The starting design is a 93-residue minibinder with three helices, set against a TetR/AcrR family transcriptional regulator from Shewanella.

Target: MAKRSRVETELTVNQILDEAFKQILTIGFEAMSYTTLSAATGVSRTGISHHFPRKTEFLVRLDQRIGAFFIEGLDFTSITALERSWREVMRHPERKAVLQLFFCLCASTDENMKTFKSLDIVREAAVSHFAEVGCQCVEQLIGNSALVLLQDGQLHQEQVTH

Starting design: SKSRAEEIVEEARKEIKEELEPVKKAIEEELKELEEELKKSGGGEEAEKLKEKIEKLREIREAIEKIQASTSDREFLDHSLNFIDATKDFRSQ

Predicted structure:
Amino acid sequence: MAKRSRVETELTVNQILDEAFKQILTIGFEAMSYTTLSAATGVSRTGISHHFPRKTEFLVRLDQRIGAFFIEGLDFTSITALERSWREVMRHPERKAVLQLFFCLCASTDENMKTFKSLDIVREAAVSHFAEVGCQCVEQLIGNSALVLLQDGQLHQEQVTH
Amino acid sequence: SKSRAEEIVEEARKEIKEELEPVKKAIEEELKELEEELKKSGGGEEAEKLKEKIEKLREIREAIEKIQASTSDREFLDHSLNFIDATKDFRSQ
Repeated sequence: MAKRSRVETELTVNQILDEAFKQILTIGFEAMSYTTLSAATGVSRTGISHHFPRKTEFLVRLDQRIGAFFIEGLDFTSITALERSWREVMRHPERKAVLQLFFCLCASTDENMKTFKSLDIVREAAVSHFAEVGCQCVEQLIGNSALVLLQDGQLHQEQVTH
Repeated sequence: SKSRAEEIVEEARKEIKEELEPVKKAIEEELKELEEELKKSGGGEEAEKLKEKIEKLREIREAIEKIQASTSDREFLDHSLNFIDATKDFRSQ
């Protein structure tokens, strides 16, 4: 019997993808690398890049899971519930990581990163529940989230300069 | 009726179930080959090793089928944990 069967290959692909999902939500897409994936899975960097030649392919493969993970943290029973649950999302490191990924992608010119639709589906869900008021609410929450994340950067700069 | 937020989550689970299909297909193909090899064996220790491998692959296939057939969050989670356990030898160092 060959040392690596087709079953072992498909299970390895599944293992790599599951680990990428975890790392995107824990250490972030920018910090995730073939080295960090290799360390966590035991698969060589070359073995990983054979199956996933570009790091952005993980975003394409995981887009729907990442969006669903973010939506699961939100409560659409009322505008007040949506706002409250969004504040809880900002306290949850793994769900907050979805917003950080979105803002990272806003600055990117990579065509593969333009297919990431996770926050579009949040706006769609909010419109479905609350019409225009829902869309306005989500847009305001996204803007407020950007300001919160900017404050984290200002705190870091104060530590360096002072 | 289902809300849009619930539909989005269900669509994501459907995609995960579909991504397991290549694994299940590979298992089905390997089972066919191993079952033919078992018929050719003269018995003994080699036949027992083939039977053990066949049984393990059947367990993994069953775990995948249960994930694909799940209809609730609890079922999906429970069967996903069984799949991880059934594939542990492939996931350990």

All the structures and effects here come from computation, so they are plausible predictions that no experiment has checked.

Helix 1 supplies most of the starting interface. At one end, binder R4, A5 and I8 meet a target patch including I71, F76, I121 and E124. In the middle, binder R13 pairs with target E72, while binder I16 and E19 meet target R65. Farther along, binder V23, A26, I27 and E30 lie against target R6, V7, E10 and L11. Helix 3 also reaches target L11, through binder F83, T87 and F90.

Every substitution is in the binder, and each mutant is built from and compared with the incumbent, the best design so far.

## Mutant 1

Q: What do I16P and E30D do together?

A: Predicted affinity falls sharply. Binder P16 still rests against target R65, and D30 keeps target V7 while adding a salt bridge to target R6. Proline lacks the backbone hydrogen a helix needs, so it may distort helix 1, though the two substitutions cannot be separated.

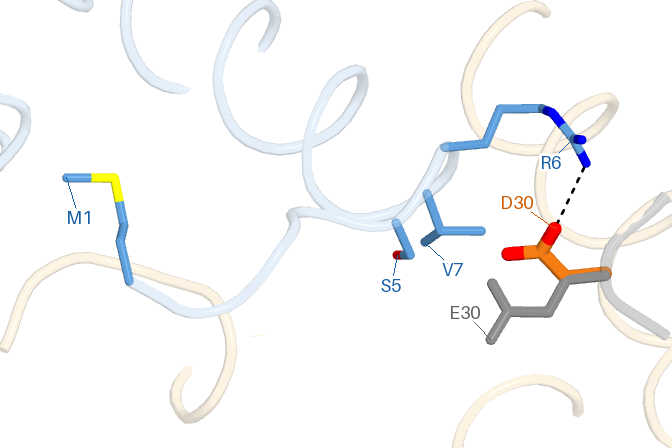
E30D beside target R6 and V7, with the old side chain gray, the new one orange and the target's residues blue. Dashes in these pictures mark polar contacts in a single prediction; some don't hold up in repeat predictions, and the text doesn't count them.

## Mutant 2

Q: How does I16D fare alongside E33D and L34W?

A: The trio is predicted to weaken binding. Binder D16 trades packing against target R65 for a salt bridge, while positions 33 and 34 make no lasting contact before or after. Aspartate is a poor helix former, which might offset the new charge pair.

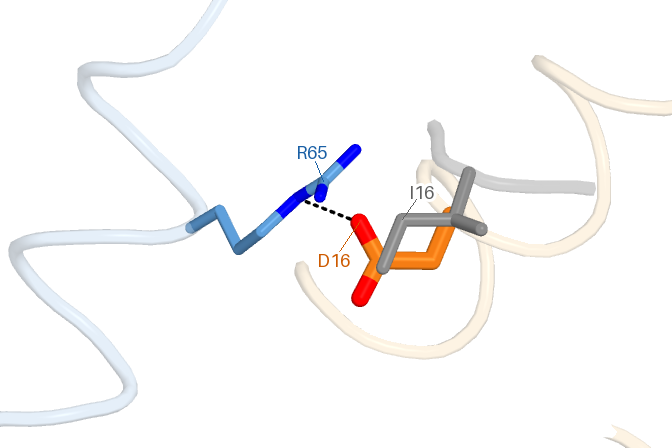
I16D beside target R65.

## Mutant 3

Q: What follows from E33D, F90L and R91Y?

A: This mutant comes out far behind in the prediction. In helix 3, binder F90 covered target E8 and L11, whereas leucine only grazes L11. Binder Y91 gives up arginine's hydrogen bond to target N14 for one to target T12, and packs against target L11. Position 33 stays clear of the target. Losing the phenylalanine ring may be part of the cost.

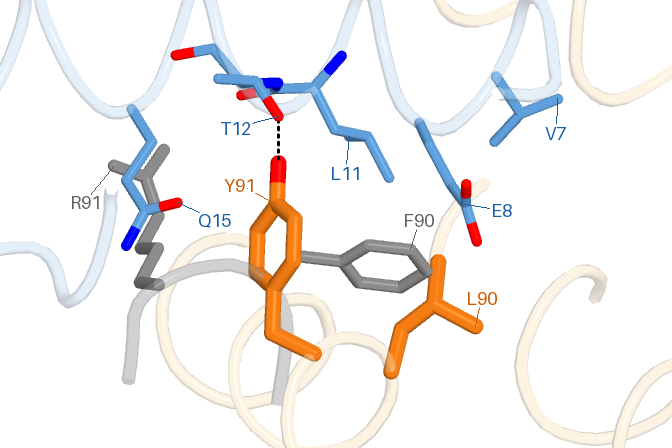
R91Y and F90L near target E8, L11 and T12, with the old binder overlaid on the new pose.

## Mutant 4

Q: What happens with P22K and V23T?

A: Predicted affinity drops steeply. Binder K22, like the proline, hardly reaches target E10. Binder T23 keeps valine's contacts with target E10 and L11 and adds a hydrogen bond to target N14. A hydroxyl may be unwelcome beside that leucine, even with a partner.

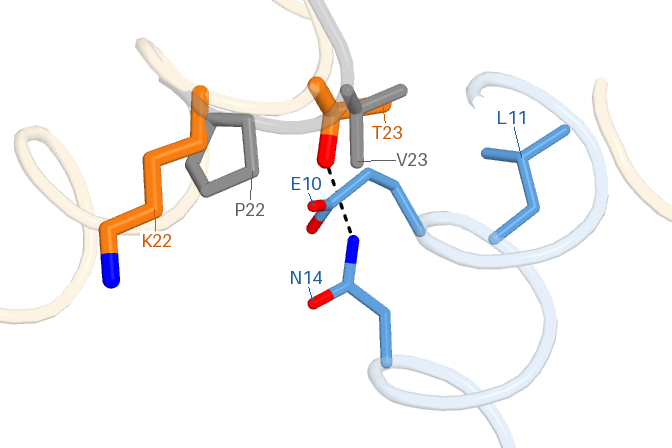
V23T and P22K near target E10, L11 and N14.

## Mutant 5

Q: Where do E15I and A26L leave the design?

A: Far behind the incumbent in the prediction. Binder position 15 remains marginal, but L26 holds only target R6, where alanine also touched target V7. Binder V23 loses target L11, and binder A12 loses target Q64. The larger side chain may be pushing helix 1 off its seat.

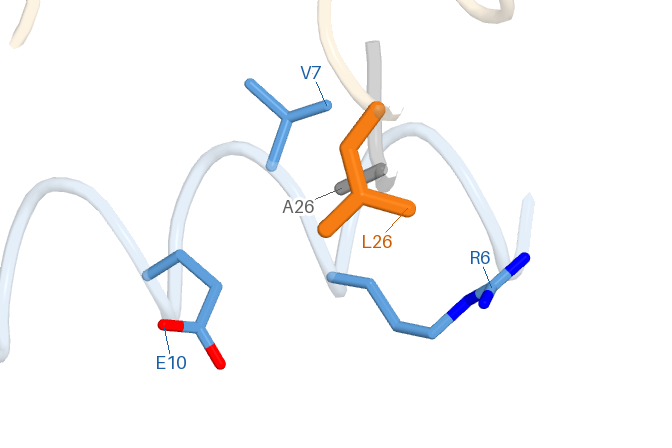
A26L near target R6, V7 and E10.

## Mutant 6

Q: What about E11D, E19M and E30Q?

A: They are predicted to weaken binding greatly. The mutant cannot be placed reliably on the target, so its contacts are unknown. It gives up three long acidic side chains, including binder E19, whose salt bridge to target R65 methionine cannot reproduce.

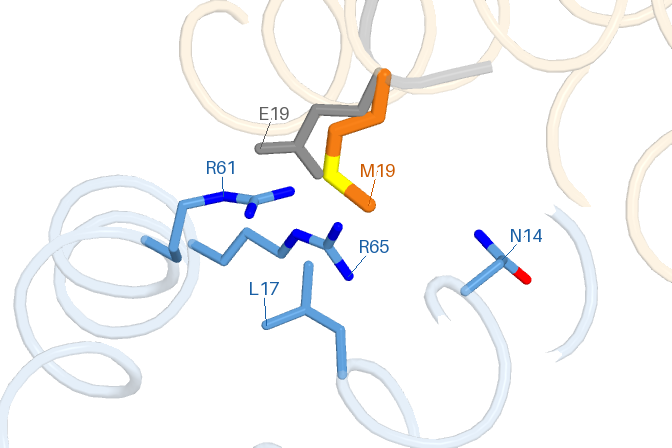
E19M near target R61 and R65, with the mutant overlaid on the incumbent's pose.

## Mutant 7

Q: How do R4L, E11A and I27L compare with the incumbent?

A: Predicted affinity falls. Binder L4 still lies against target E124, A125 and S128, but arginine's salt bridge to E124 is gone. Binder A11 still just brushes target Q64, and L27 keeps target V7. The missing charge pair is a possible cause.

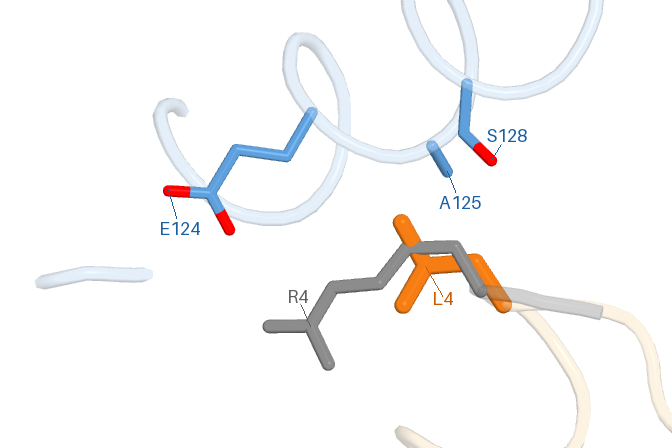
R4L beside target E124, A125 and S128.

## Mutant 8

Q: What is the effect of A5L with E30Q?

A: The pair comes out far behind in the prediction. Binder L5 keeps target F76 and also reaches target I71, while Q30 touches target V7 as glutamate did. These contacts do not explain the loss.

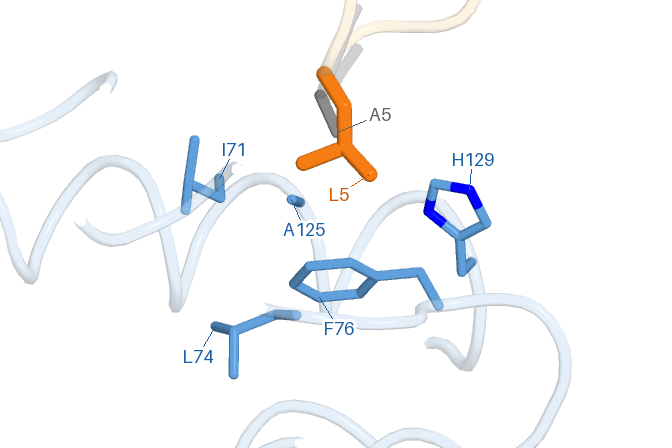
A5L near target I71, F76 and A125.

## Mutant 9

Q: What do V23I and A26Y bring?

A: A large fall in predicted affinity, with no dependable pose. Both enlarge binder side chains that sat directly against the target, position 23 at E10 and L11 and position 26 at R6 and V7. Crowding is a reasonable guess.

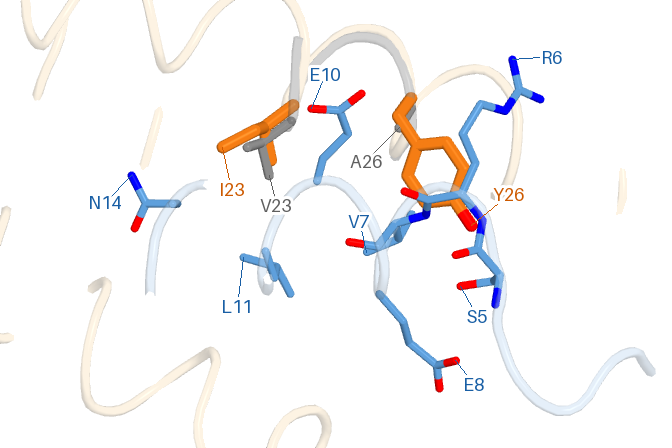
A26Y and V23I near target R6, V7, E10 and L11, with the mutant overlaid on the incumbent's pose.

## Mutant 10

Q: How does V23T do when paired with E30S?

A: It is predicted to weaken binding considerably. Binder T23 again keeps its packing and bonds to target N14, while the short S30 nearly loses target V7. Both threonine mutants fare poorly, which suggests a preference for valine, although each carries another substitution.

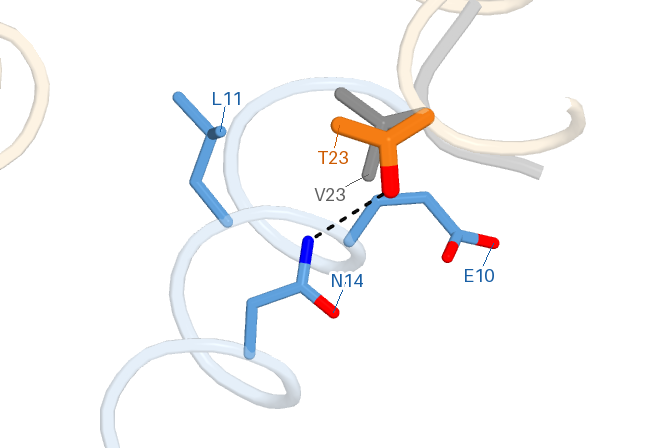
V23T beside target E10, L11 and N14.

## Mutant 11

Q: What comes of A26L with E30I?

A: Predicted affinity plunges, and the binder's placement becomes uncertain. Both original binder residues touched target V7, which is flanked by charged side chains. Two bulky nonpolar replacements may fit that surface badly.

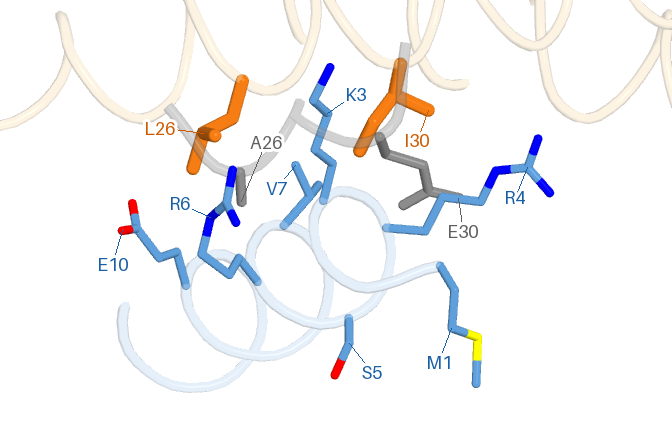
A26L and E30I near target R4, R6 and V7.

## Mutant 12

Q: And A26V together with F90V?

A: This mutant comes out behind in the prediction. Binder V26 preserves alanine's contacts with target R6 and V7, while V90 keeps target L11 but loses target E8. As with leucine at 90, a smaller side chain covers less of the target, which may contribute.

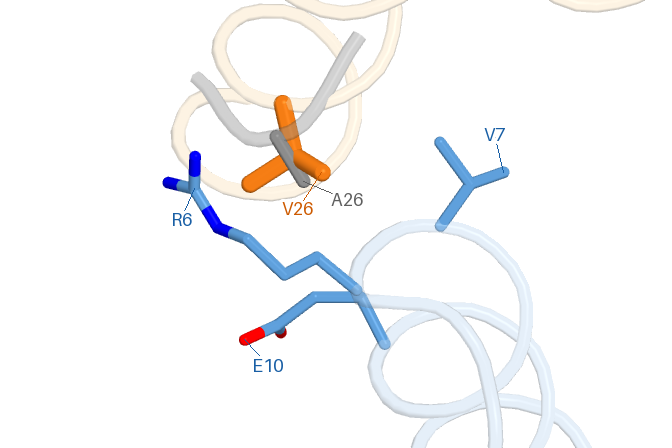
A26V beside target R6, V7 and E10.

## Mutant 13

Q: What if A26V is combined with E11R?

A: Predicted affinity falls a long way, and no trustworthy pose emerges. Binder E11 only skimmed target Q64, but reversing its charge could be unfavorable near target R61 and R65. Binder V26 retained a pose in mutant 12, so it is unlikely to be the whole explanation.

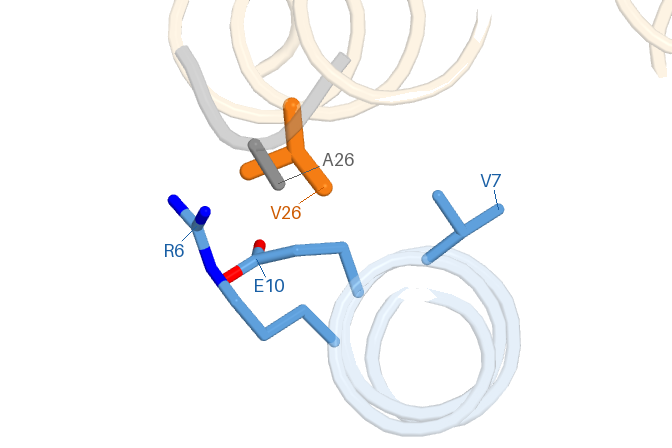
A26V near target R6, V7 and E10.

## Mutant 14

Q: How do R4Y and V23F perform?

A: They come out far behind in the prediction, with the binding position unresolved. Tyrosine cannot replace binder R4's salt bridge to target E124, and phenylalanine may be too large for valine's place against target E10 and L11.

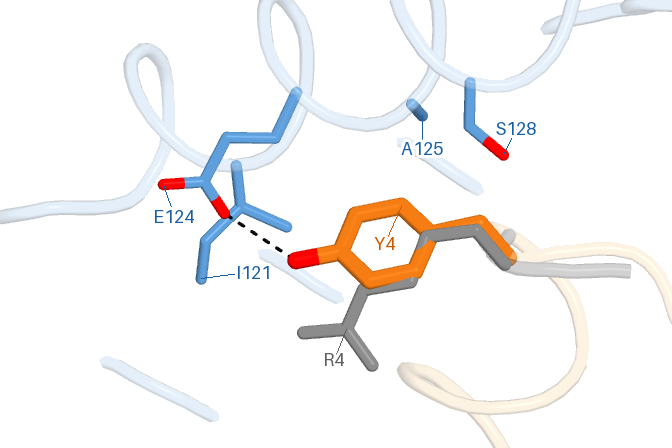
R4Y near target I121, E124, A125 and S128.

## Mutant 15

Q: What results from I16E and E48A?

A: Predicted affinity rises, and both substitutions pass into the new incumbent. Binder E16 packs against target R65, as isoleucine did, and also forms a salt bridge with it. Aspartate offered only the bridge; glutamate's longer chain supplies both and suits a helix better. Binder position 48, in helix 2, has no persistent target contact either way. That makes E16 the likelier contributor, though it is never tested alone.

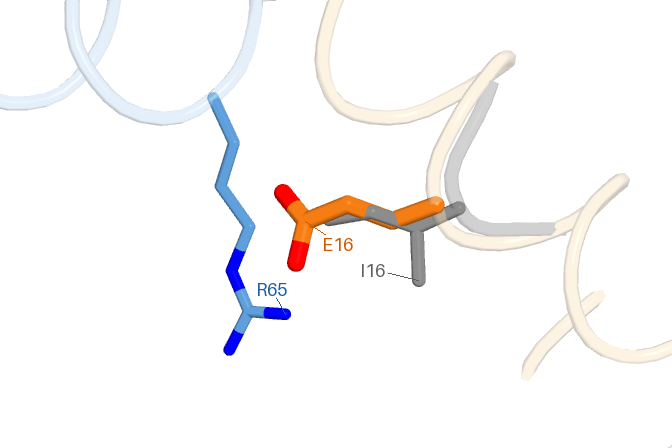
I16E beside target R65.

## Mutant 16

Q: What do D73M, I84V and T87V do to this incumbent?

A: They are predicted to strengthen binding, and all three are kept. Binder D73 sat near the like-charged target E72. Methionine removes that repulsion, packs against target R65, A68, F69 and E72, and makes a backbone hydrogen bond to E72. Binder position 84, previously without a stable contact, now meets target Q15, D18 and E19, with a backbone hydrogen bond to Q15. Binder V87 keeps target L11 and adds target Q15.

The pose also shifts. Binder E30 and E33 gain salt bridges to target R4 and K3 respectively, while binder R13 loses its bridge to target E72. Closer seating of helix 3 probably explains the gain, but no single substitution can claim it.

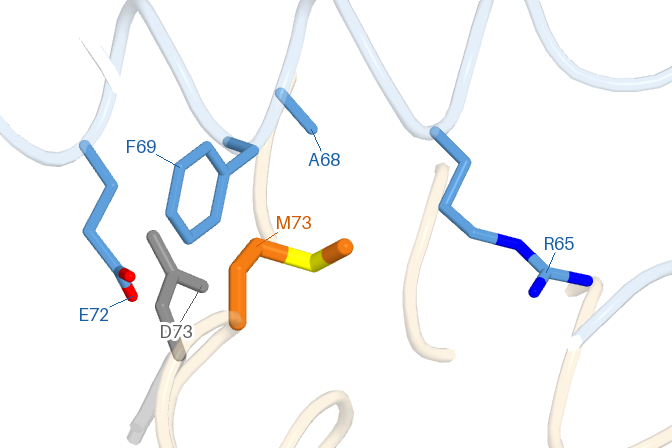
D73M beside target R65, A68, F69 and E72, with the old binder overlaid on the new pose.

## What the target wants

Mutant 16 is the best design overall. It carries I16E, E48A, D73M, I84V and T87V, has a confidently modelled interface, and comes out far ahead of the start in the prediction.

Final design: SKSRAEEIVEEARKEEKEELEPVKKAIEEELKELEEELKKSGGGEEAAKLKEKIEKLREIREAIEKIQASTSMREFLDHSLNFVDAVKDFRSQ

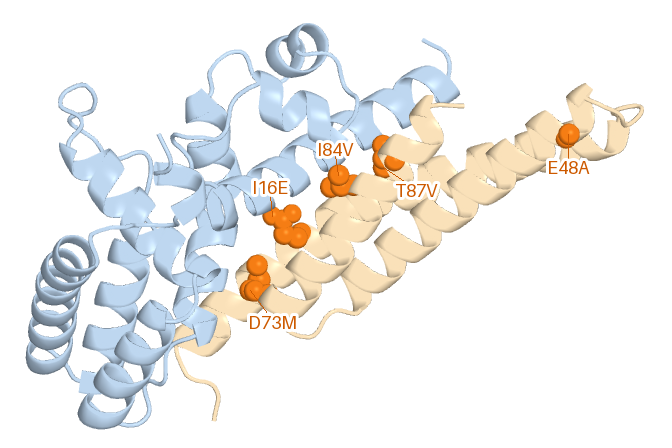
The final complex, with the target pale blue, the binder pale orange and the side chains that differ from the start shown as orange spheres.

The predictions favor a binder that engages with both helix 1 and helix 3. Nonpolar binder side chains carry much of the interface: V23, I60, F83, V87 and F90 gather around target L11, M73 and L77 cover target F69, and A5 and I8 meet target F76, I71 and I121. Binder V84 lies against target Q15, D18 and E19, and binder R91 hydrogen-bonds to target T12 and Q15.

The target's basic residues suit long acidic partners. Binder E16, E19, E30 and E33 pair with target R65, R61, R4 and K3 respectively.

The predictions also favor keeping valine at binder position 23, alanine at 26 and phenylalanine at 90. They argue against proline at 16, extra bulk at 23 or 26, and an acid facing target E72. Since substitutions always come in groups, these preferences are inferences, and an added hydrogen bond or salt bridge does not by itself ensure higher predicted affinity.